Nanobody substitutions against an XRE family transcriptional regulator

A phenylalanine on a helix is the most distinctive residue of this site, which also offers an arginine, a glutamate and several accessible backbone groups. The target is an XRE family transcriptional regulator from Alphaproteobacteria, and the binder is a nanobody (VHH). All structures and binding effects described here are predicted by computation, and none is measured in a laboratory.

Target sequence: MRLTAIFARNLRLCRQESGLTQERLAEFAGLDRNFIGKLEREECSPTLETIEALSLALQINAERLIERPFLTPQK

Starting nanobody: QVQLVESGGGLVQPRGSLRLSCAASGFTFSIIFMSWYRQAPGKEREMVSTIAVKNGYTNYSDSVKGRFTISRDNAKNTVYLHMNSLKPEDTAVYYCNAWTRSDDPWGQGTQVTVSS

Backbone model:
């Protein structure tokens, strides 16, 4: 799985676990309101600065956004 | 179960300064973000600034960057908005918001008017 797909999936999961809408997450991360949706649909690739902002707003470690959650269990 | 009381609004001349306060009470340990929003007549409410309670991460709208500063006193559960270089475009009702996972309470608002 490509890293951009892993990031998009992890972002959606972490955001949903936090109870945040895309709009509220964007506000708290200081990002454009449509940008979260684009990231979650893999319509753009995040910069390292974007990953950092999202991890700070979600109050998680940045590595959670790019780690392979499963993926070991797929066997 | 969180109540918010804003204060510090008023009439100020252009290029002036104001400090807004928002005191939180009730079930305050559940607060994840504290934020300032504003709404001018005939416009939608817009984010001004936000602060994450645990890590202190702050953000600002582009329209206020470099002029406004958000800060929080954790011991008092109070957030401040220090507003400098005020412009007539900053005239609005300013609302405090506290986001929790289960609730999204708002204060009643405080009027800021920047006269020309």
């Amino acid at each position: 799985m490509r890293l951009t797909a892993i990031f998009a999936r992890n972002l959606r999961l972490c955001r949903q676990e936090s109870g945040l809408t895309q709009e509220r997450l964007a506000e708290f991360a200081g990002l454009d309101r449509n940008f979260i949706g684009k990231l979650e649909r893999e319509e753009c690739s995040p910069t390292l600065e974007t990953i950092e902002a999202l991890s700070l707003a979600l109050q998680i470690n940045a590595e959670r956004l790019i780690e392979r959650p499963f993926l070991t269990p797929q066997k | 179960q969180v109540q918010l009381v804003e204060s510090g609004g008023g009439l100020v001349q252009p290029r002036g300064s104001l400090r807004l306060s928002c005191a939180a009470s009730g079930f305050t340990f559940s607060i994840i973000f504290m934020s300032w929003y504003r709404q001018a007549p005939g416009k939608e409410r817009e984010m001004v600034s936000t602060i994450a309670v645990k890590n202190g991460y702050t953000n600002y709208s582009d329209s206020v960057k470099g002029r406004f500063t958000i800060s929080r006193d954790n011991a008092k559960n109070t957030v401040y908005l220090h507003m400098n270089s005020l412009k007539p475009e900053d005239t609005a009702v300013y609302y405090c918001n506290a986001w929790t996972r289960s609730d999204d309470p708002w204060g009643q608002g405080t009027q800021v008017t920047v006269s020309s």

Numbering runs sequentially along each chain, without an antibody scheme. At the start, binder Phe33, Thr50 and Trp99 surround target Phe28, while binder Tyr37, Asn97 and Asp104 engage target Arg24. Each variant carries substitutions in the binder and is compared with the template, the best design so far.

Variant 1. With p.Tyr57Val and p.Asp104Tyr, the design ranks far worse. In the template, CDR2 Tyr57 hydrogen-bonds to the backbone of target Ala29 and lies against target Ala53, Leu56 and Ala57, while CDR3 Asp104 forms a salt bridge with target Arg24. The variant has no reliable pose, plausibly because valine lacks the reach for the first role and tyrosine the charge for the second.

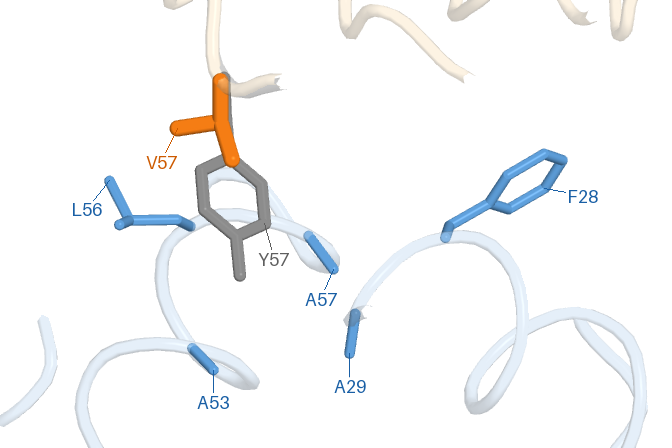
Close-up of p.Tyr57Val laid onto the template's pose, with the old side chain gray, the new one orange and target residues, including Ala29, Leu56 and Ala57, blue. Only one of the repeated predictions is pictured each time, with dashes for its possible hydrogen bonds; only those that persist from model to model count as bonds in the text.

Variant 2. The pair p.Ile32Tyr and p.Trp99Glu gives a large predicted loss. CDR1 Ile32 only grazes target Gln59, whereas CDR3 Trp99 covers target Gly19, Leu20 and Phe28. No dependable complex emerges. A carboxylate on that nonpolar patch is the likelier problem, although the two substitutions are not separated.

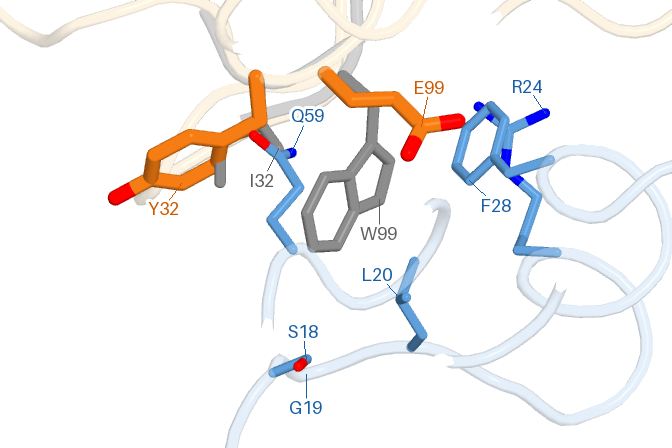
The substitutions p.Trp99Glu and p.Ile32Tyr, overlaid on the template's pose near target Leu20, Phe28 and Gln59.

Variant 3. A nanobody carrying p.Phe33Lys and p.Arg101Pro is expected to be a much weaker binder. CDR1 Phe33 rests against target Phe28 and Ala57, and CDR3 Arg101 brushes target Glu17 and Ser18. The variant cannot be placed with confidence. Lysine trades a ring for a flexible charged chain, and proline may distort CDR3.

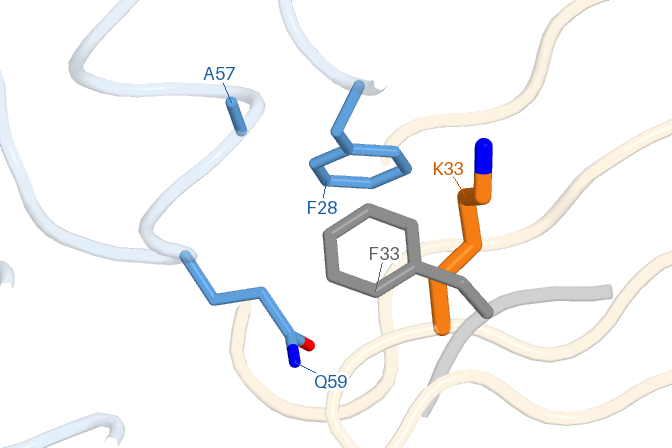
The substitution p.Phe33Lys beside target Phe28, Ala57 and Gln59.

Variant 4. After p.Asn55Phe and p.Trp99Glu, the modelled interface deteriorates sharply, leaving no trustworthy pose. CDR2 Asn55 hydrogen-bonds to the backbone of target Leu56, which a phenylalanine side chain cannot do. Glu99 now features in two losses, adding to the suspicion that an acid is unsuited to target Leu20 and Phe28.

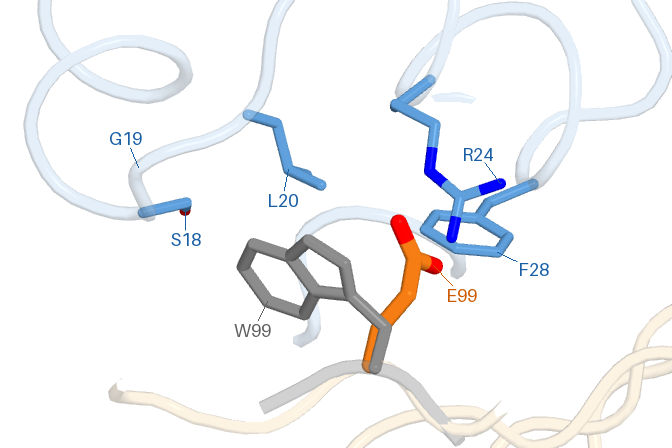
An overlay of p.Trp99Glu on the template's pose, with target Gly19, Leu20 and Phe28.

Variant 5. Combining p.Arg101Gln with p.Asp104Trp brings a large predicted loss. Binder Arg101 has only marginal contact, but replacing Asp104 again removes the countercharge to target Arg24. That seems the more probable cause, though the pose is too uncertain to show what either new side chain does.

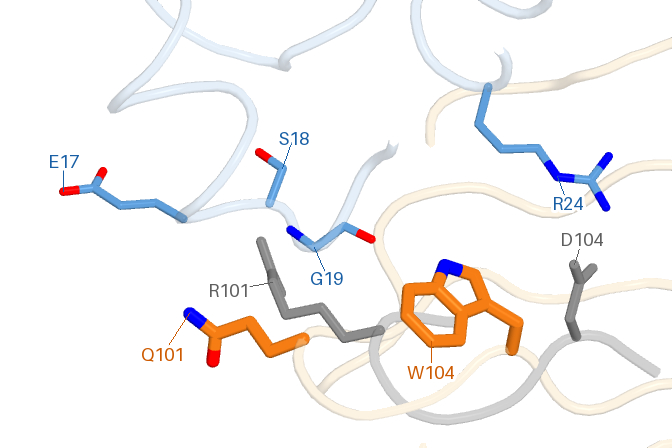
The substitutions p.Asp104Trp and p.Arg101Gln with target Glu17, Ser18 and Arg24.

Variant 6. With p.Ile32Lys and p.Phe33His, the design ranks better and becomes the template. Binder His33 keeps the ring's contacts with target Phe28 and Ala57 and adds a hydrogen bond to the Ala57 backbone. Binder Lys32 makes a backbone hydrogen bond to target Gln59, which also gains packing from binder Ala52 and a backbone hydrogen bond from binder Lys54. A polar ring appears to suit this spot, but the credit belongs to the pair.

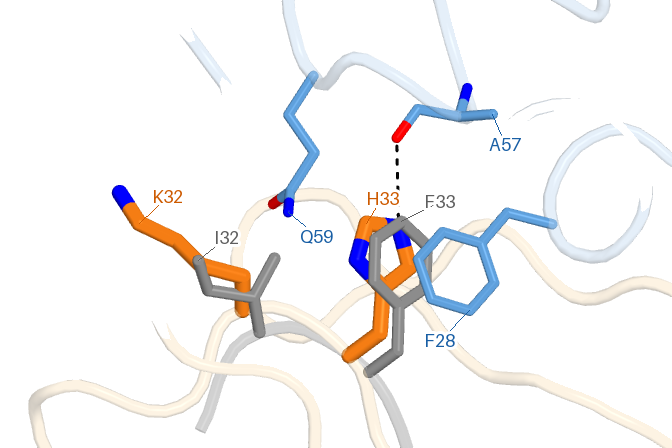
The substitutions p.Phe33His and p.Ile32Lys with target Phe28, Ala57 and Gln59.

Variant 7. The pair p.Thr58Ala and p.Asp103Ser gives a predicted gain, and both substitutions are carried forward. Neither CDR2 position 58 nor CDR3 position 103 touches the target consistently, before or after, so the contacts do not explain the result.

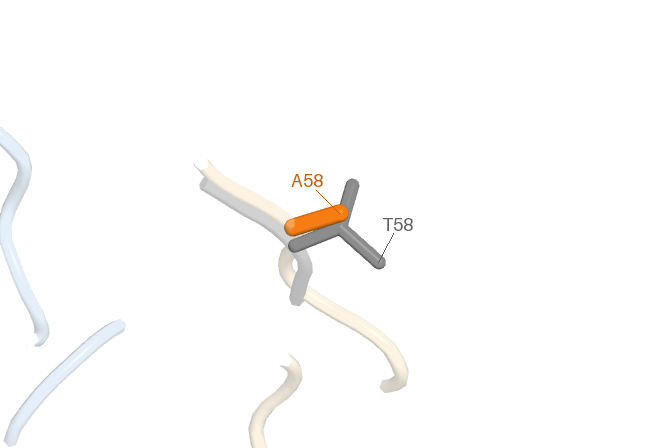
The substitution p.Thr58Ala, with no target residue near enough to draw.

Variant 8. Introducing p.Lys54His and p.Asn59Asp makes the design rank far worse, with no reliable pose. In the template's CDR2, Lys54 packs and hydrogen-bonds at target Gln59, while binder Asn59 bonds to the backbone of target Phe28 and touches Gly30. Aspartate lacks the amide's hydrogen-bond donor and could be repelled by a backbone carbonyl, although the histidine may contribute too.

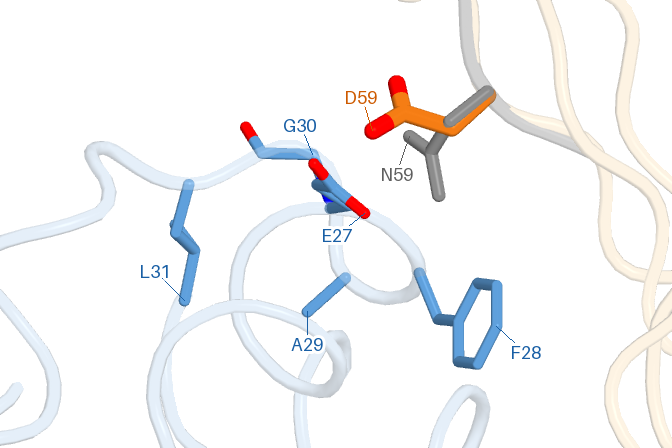
The substitution p.Asn59Asp, laid onto the template's pose beside target Phe28, Ala29 and Gly30.

Variant 9. The substitutions p.Thr50Tyr and p.Trp99Met are expected to make a much weaker binder. CDR2 Thr50 and CDR3 Trp99 both contact target Phe28, and their replacements yield no convincing complex. Tyrosine may crowd that ring, while methionine, though hydrophobic, lacks a flat face to lay over target Gly19 and Leu20.

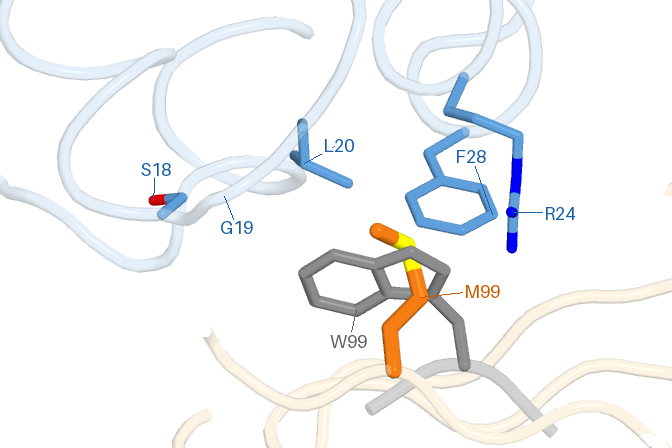
A view of p.Trp99Met with target Gly19, Leu20 and Phe28.

Variant 10. From p.Lys32Glu and p.Ala52Lys comes a large predicted loss. Both binder positions meet target Gln59, Lys32 through a backbone hydrogen bond and Ala52 through packing. The variant's contacts cannot be assigned. A long lysine may not fit where a methyl group sits, and the charge reversal in CDR1 could add to the cost.

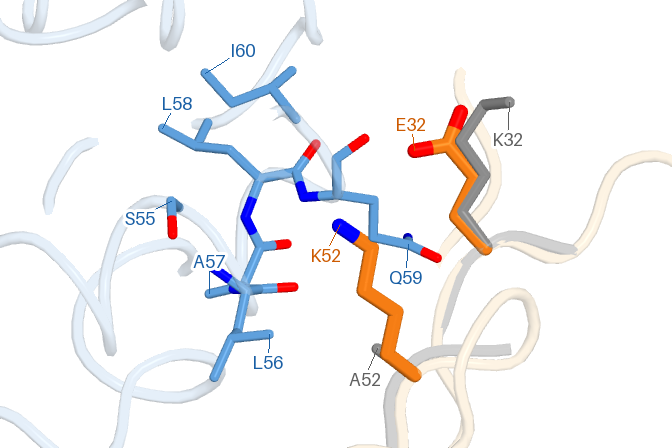
An overlay of p.Ala52Lys and p.Lys32Glu on the template's pose, along target Ser55 to Ile60.

Variant 11. Under p.His33Met and p.Tyr57Asn, the modelled interface deteriorates greatly. Two binder rings go at once, each of which both packs and hydrogen-bonds to target backbone, His33 at Ala57 and Tyr57 at Ala29. Methionine is a poor hydrogen-bond partner and asparagine is much shorter than tyrosine, which may explain why no pose is settled.

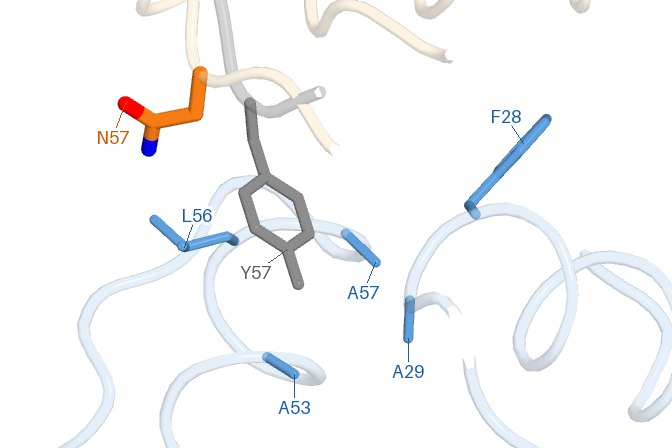
The substitution p.Tyr57Asn among target Ala29, Ala53, Leu56 and Ala57.

Variant 12. After p.Lys54Gly and p.Trp99His, the modelled interface improves, and this variant becomes the template. Binder His99 still covers target Gly19, Leu20 and Phe28 and adds a hydrogen bond to the Ser18 backbone, while binder Arg101 loses its bond there. Binder Gly54 keeps the backbone hydrogen bond to target Gln59 without the lysine's packing, and binder His33 stops packing against target Ala57. A compact polar ring may again help, but its effect is not isolated from the glycine's.

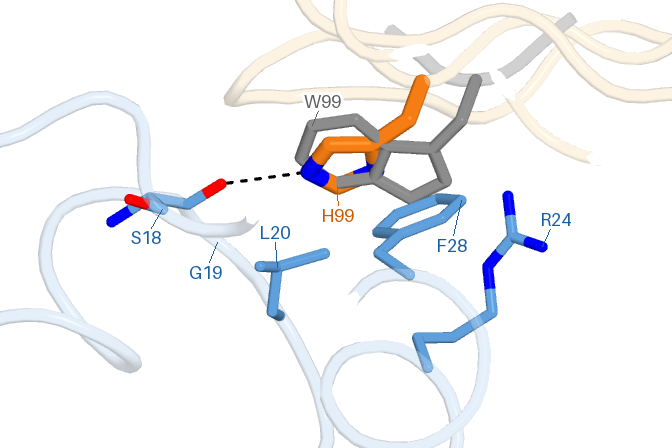
A view of p.Trp99His with target Ser18, Gly19, Leu20 and Phe28.

Variant 13. Carrying p.Thr50Arg and p.Tyr57Phe, the design ranks far worse and cannot be docked reliably. Phenylalanine keeps the binder's ring but lacks the hydroxyl for bonding to the backbone of target Ala29. Arginine puts bulk and charge where threonine meets target Phe28. Either change could account for the loss.

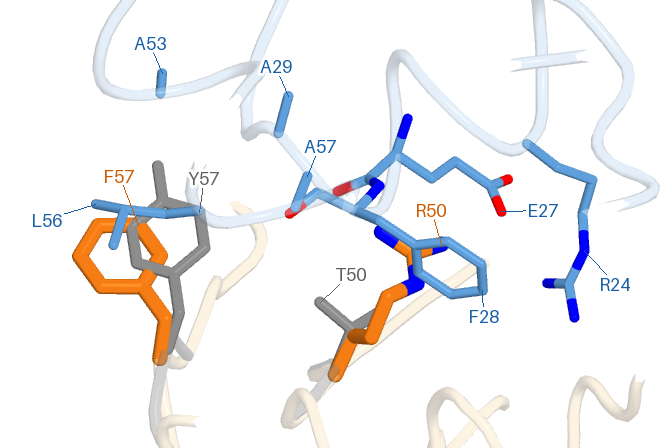
The substitutions p.Tyr57Phe and p.Thr50Arg, overlaid on the template's pose near target Phe28, Ala29 and Leu56.

Variant 14. Together, p.Ser35Tyr and p.Asn97Phe produce a large predicted loss. CDR1 Ser35 only skims target Arg24 and Phe28, and Tyr35 packs against both. CDR3 Phe97 replaces a hydrogen bond to target Arg24 with packing. Elsewhere, binder His33 gains contact with target Leu20 and binder Ala52 with target Phe28, but binder Tyr57 loses its bond and packing at target Ala29, and binder Asn59 leaves target Gly30. The extra bulk seems to shift the interface at the expense of specific polar contacts.

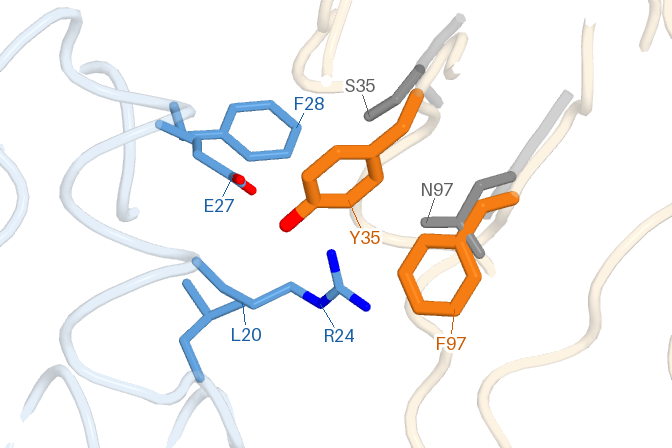
The substitutions p.Ser35Tyr and p.Asn97Phe with target Leu20, Arg24, Glu27 and Phe28.

Variant 15. With p.Ala52Tyr and p.Ala98Gly, the nanobody is expected to bind far more weakly. CDR2 Ala52 sits against target Gln59, and CDR3 Ala98 scarcely reaches target Arg24. No credible pose results. As with lysine earlier, position 52 may lack room for a large side chain, while glycine could loosen the base of CDR3.

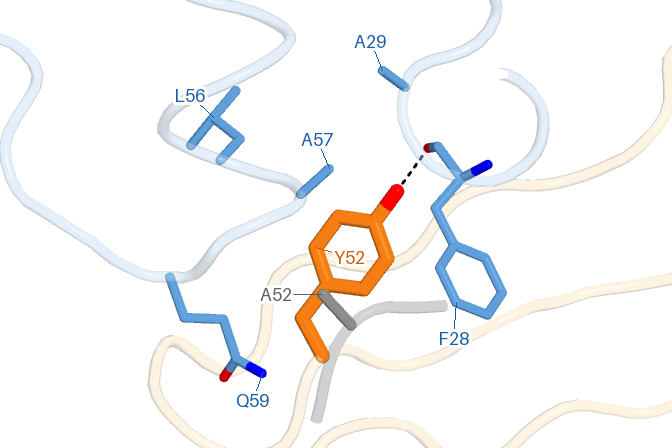
The substitution p.Ala52Tyr beside target Phe28, Ala57 and Gln59.

Variant 16. The combination of p.Tyr57Leu and p.Asn59Leu ranks far worse, and its placement is uncertain. The original binder residues hydrogen-bond to the backbone of target Ala29 and Phe28, respectively. Leucine side chains can supply neither bond, which suggests that nonpolar contact alone is insufficient here.

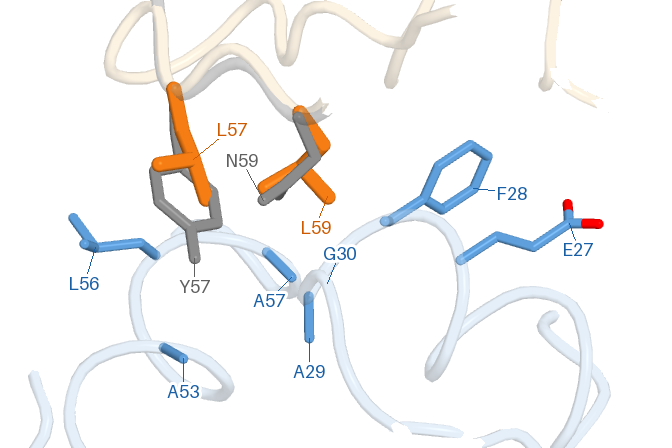
An overlay of p.Tyr57Leu and p.Asn59Leu on the template's pose, with target Phe28, Ala29, Gly30 and Leu56.

Variant 17. Pairing p.Asn55Ser with p.Thr100Val leads to a large predicted loss. Binder Ser55 retains the hydrogen bond to the backbone of target Leu56 and adds a backbone hydrogen bond with target Gln59. In CDR3, Val100 gives up only a faint touch on target Ser18. These small changes leave the size of the loss unexplained.

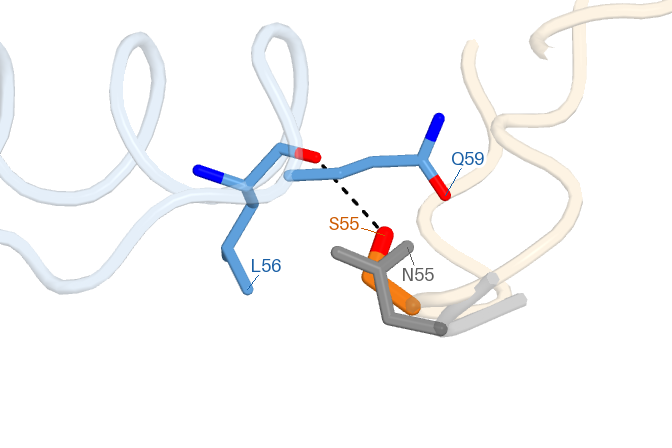
A view of p.Asn55Ser with target Leu56 and Gln59.

Variant 18. Following p.His33Gln and p.Tyr57Val, the modelled interface deteriorates severely, with no dependable pose. Glutamine can hydrogen-bond but offers no ring to target Phe28, and valine probably cannot span the distance to target Ala29 and Leu56. The result echoes variant 11, again without separating the two positions.

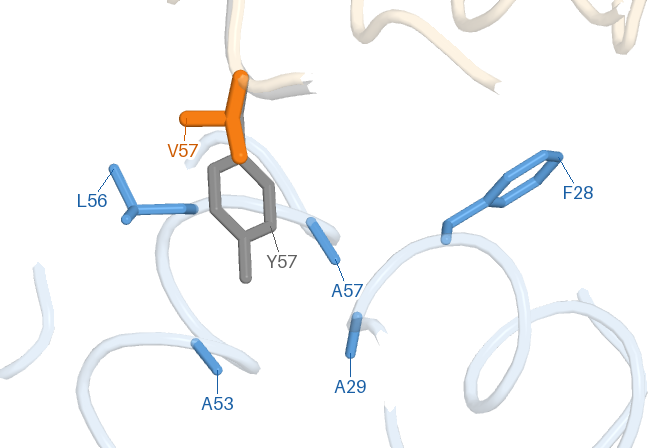
The substitution p.Tyr57Val, laid onto the template's pose near target Ala29, Ala53, Leu56 and Ala57.

Variant 19. The design with p.Ser35Ile and p.Asp104Gly ranks far worse. Binder Ile35 turns a light touch into packing against target Arg24 and Phe28, but Gly104 forfeits the salt bridge. Binder Asn97 also loses its hydrogen bond to target Arg24, and binder His99 loses its contacts with target Ser18 and Gly19. Added packing apparently cannot replace this polar network.

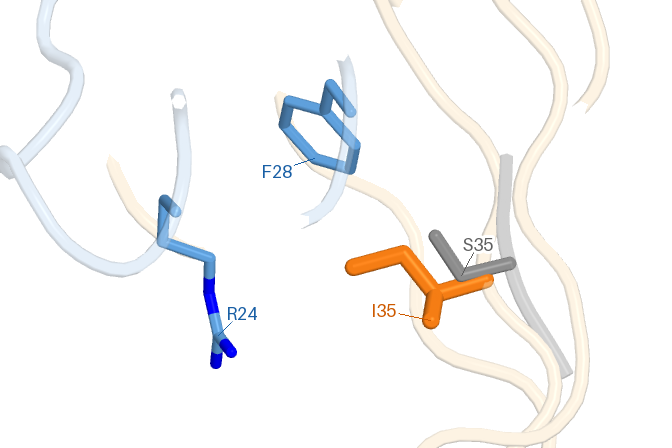
The substitution p.Ser35Ile beside target Arg24 and Phe28.

The best design overall is variant 12, which carries p.Ile32Lys, p.Phe33His, p.Lys54Gly, p.Thr58Ala, p.Trp99His and p.Asp103Ser. It ranks far better than the starting nanobody, and its interface is predicted with confidence.

Final nanobody: QVQLVESGGGLVQPRGSLRLSCAASGFTFSIKHMSWYRQAPGKEREMVSTIAVGNGYANYSDSVKGRFTISRDNAKNTVYLHMNSLKPEDTAVYYCNAHTRSSDPWGQGTQVTVSS

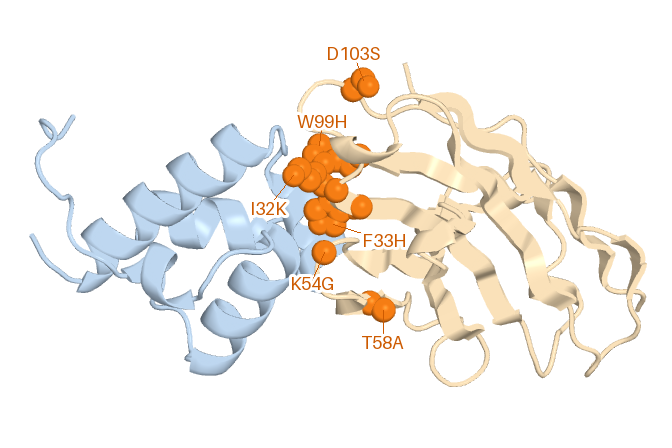
The whole final complex, with the target pale blue, the binder pale orange and the side chains that differ from the start shown as orange spheres.

Since every variant changes two positions, the preferences of single positions are inferences. Around target Phe28, the predictions favor rings at binder positions 33 and 99, especially histidines, which combine packing with hydrogen bonds to the backbone of target Ala57 and Ser18. At target Arg24 they favor polar partners: the charge of binder Asp104 and hydrogen bonds from binder Asn97 and framework Tyr37. That tyrosine, never varied here, also bonds to target Glu27.

In CDR2, the favored designs keep Asn55, Tyr57 and Asn59, which reach the backbone of target Leu56, Ala29 and Phe28, respectively. Target Gln59 is met by backbone hydrogen bonds from binder Lys32 and Gly54 and by the small side chain of binder Ala52. On the binder, the predictions argue against larger side chains at positions 35, 50 and 52, against giving up the rings at 33, 57 and 99, and against trading the salt bridge or established hydrogen bonds for hydrophobic bulk.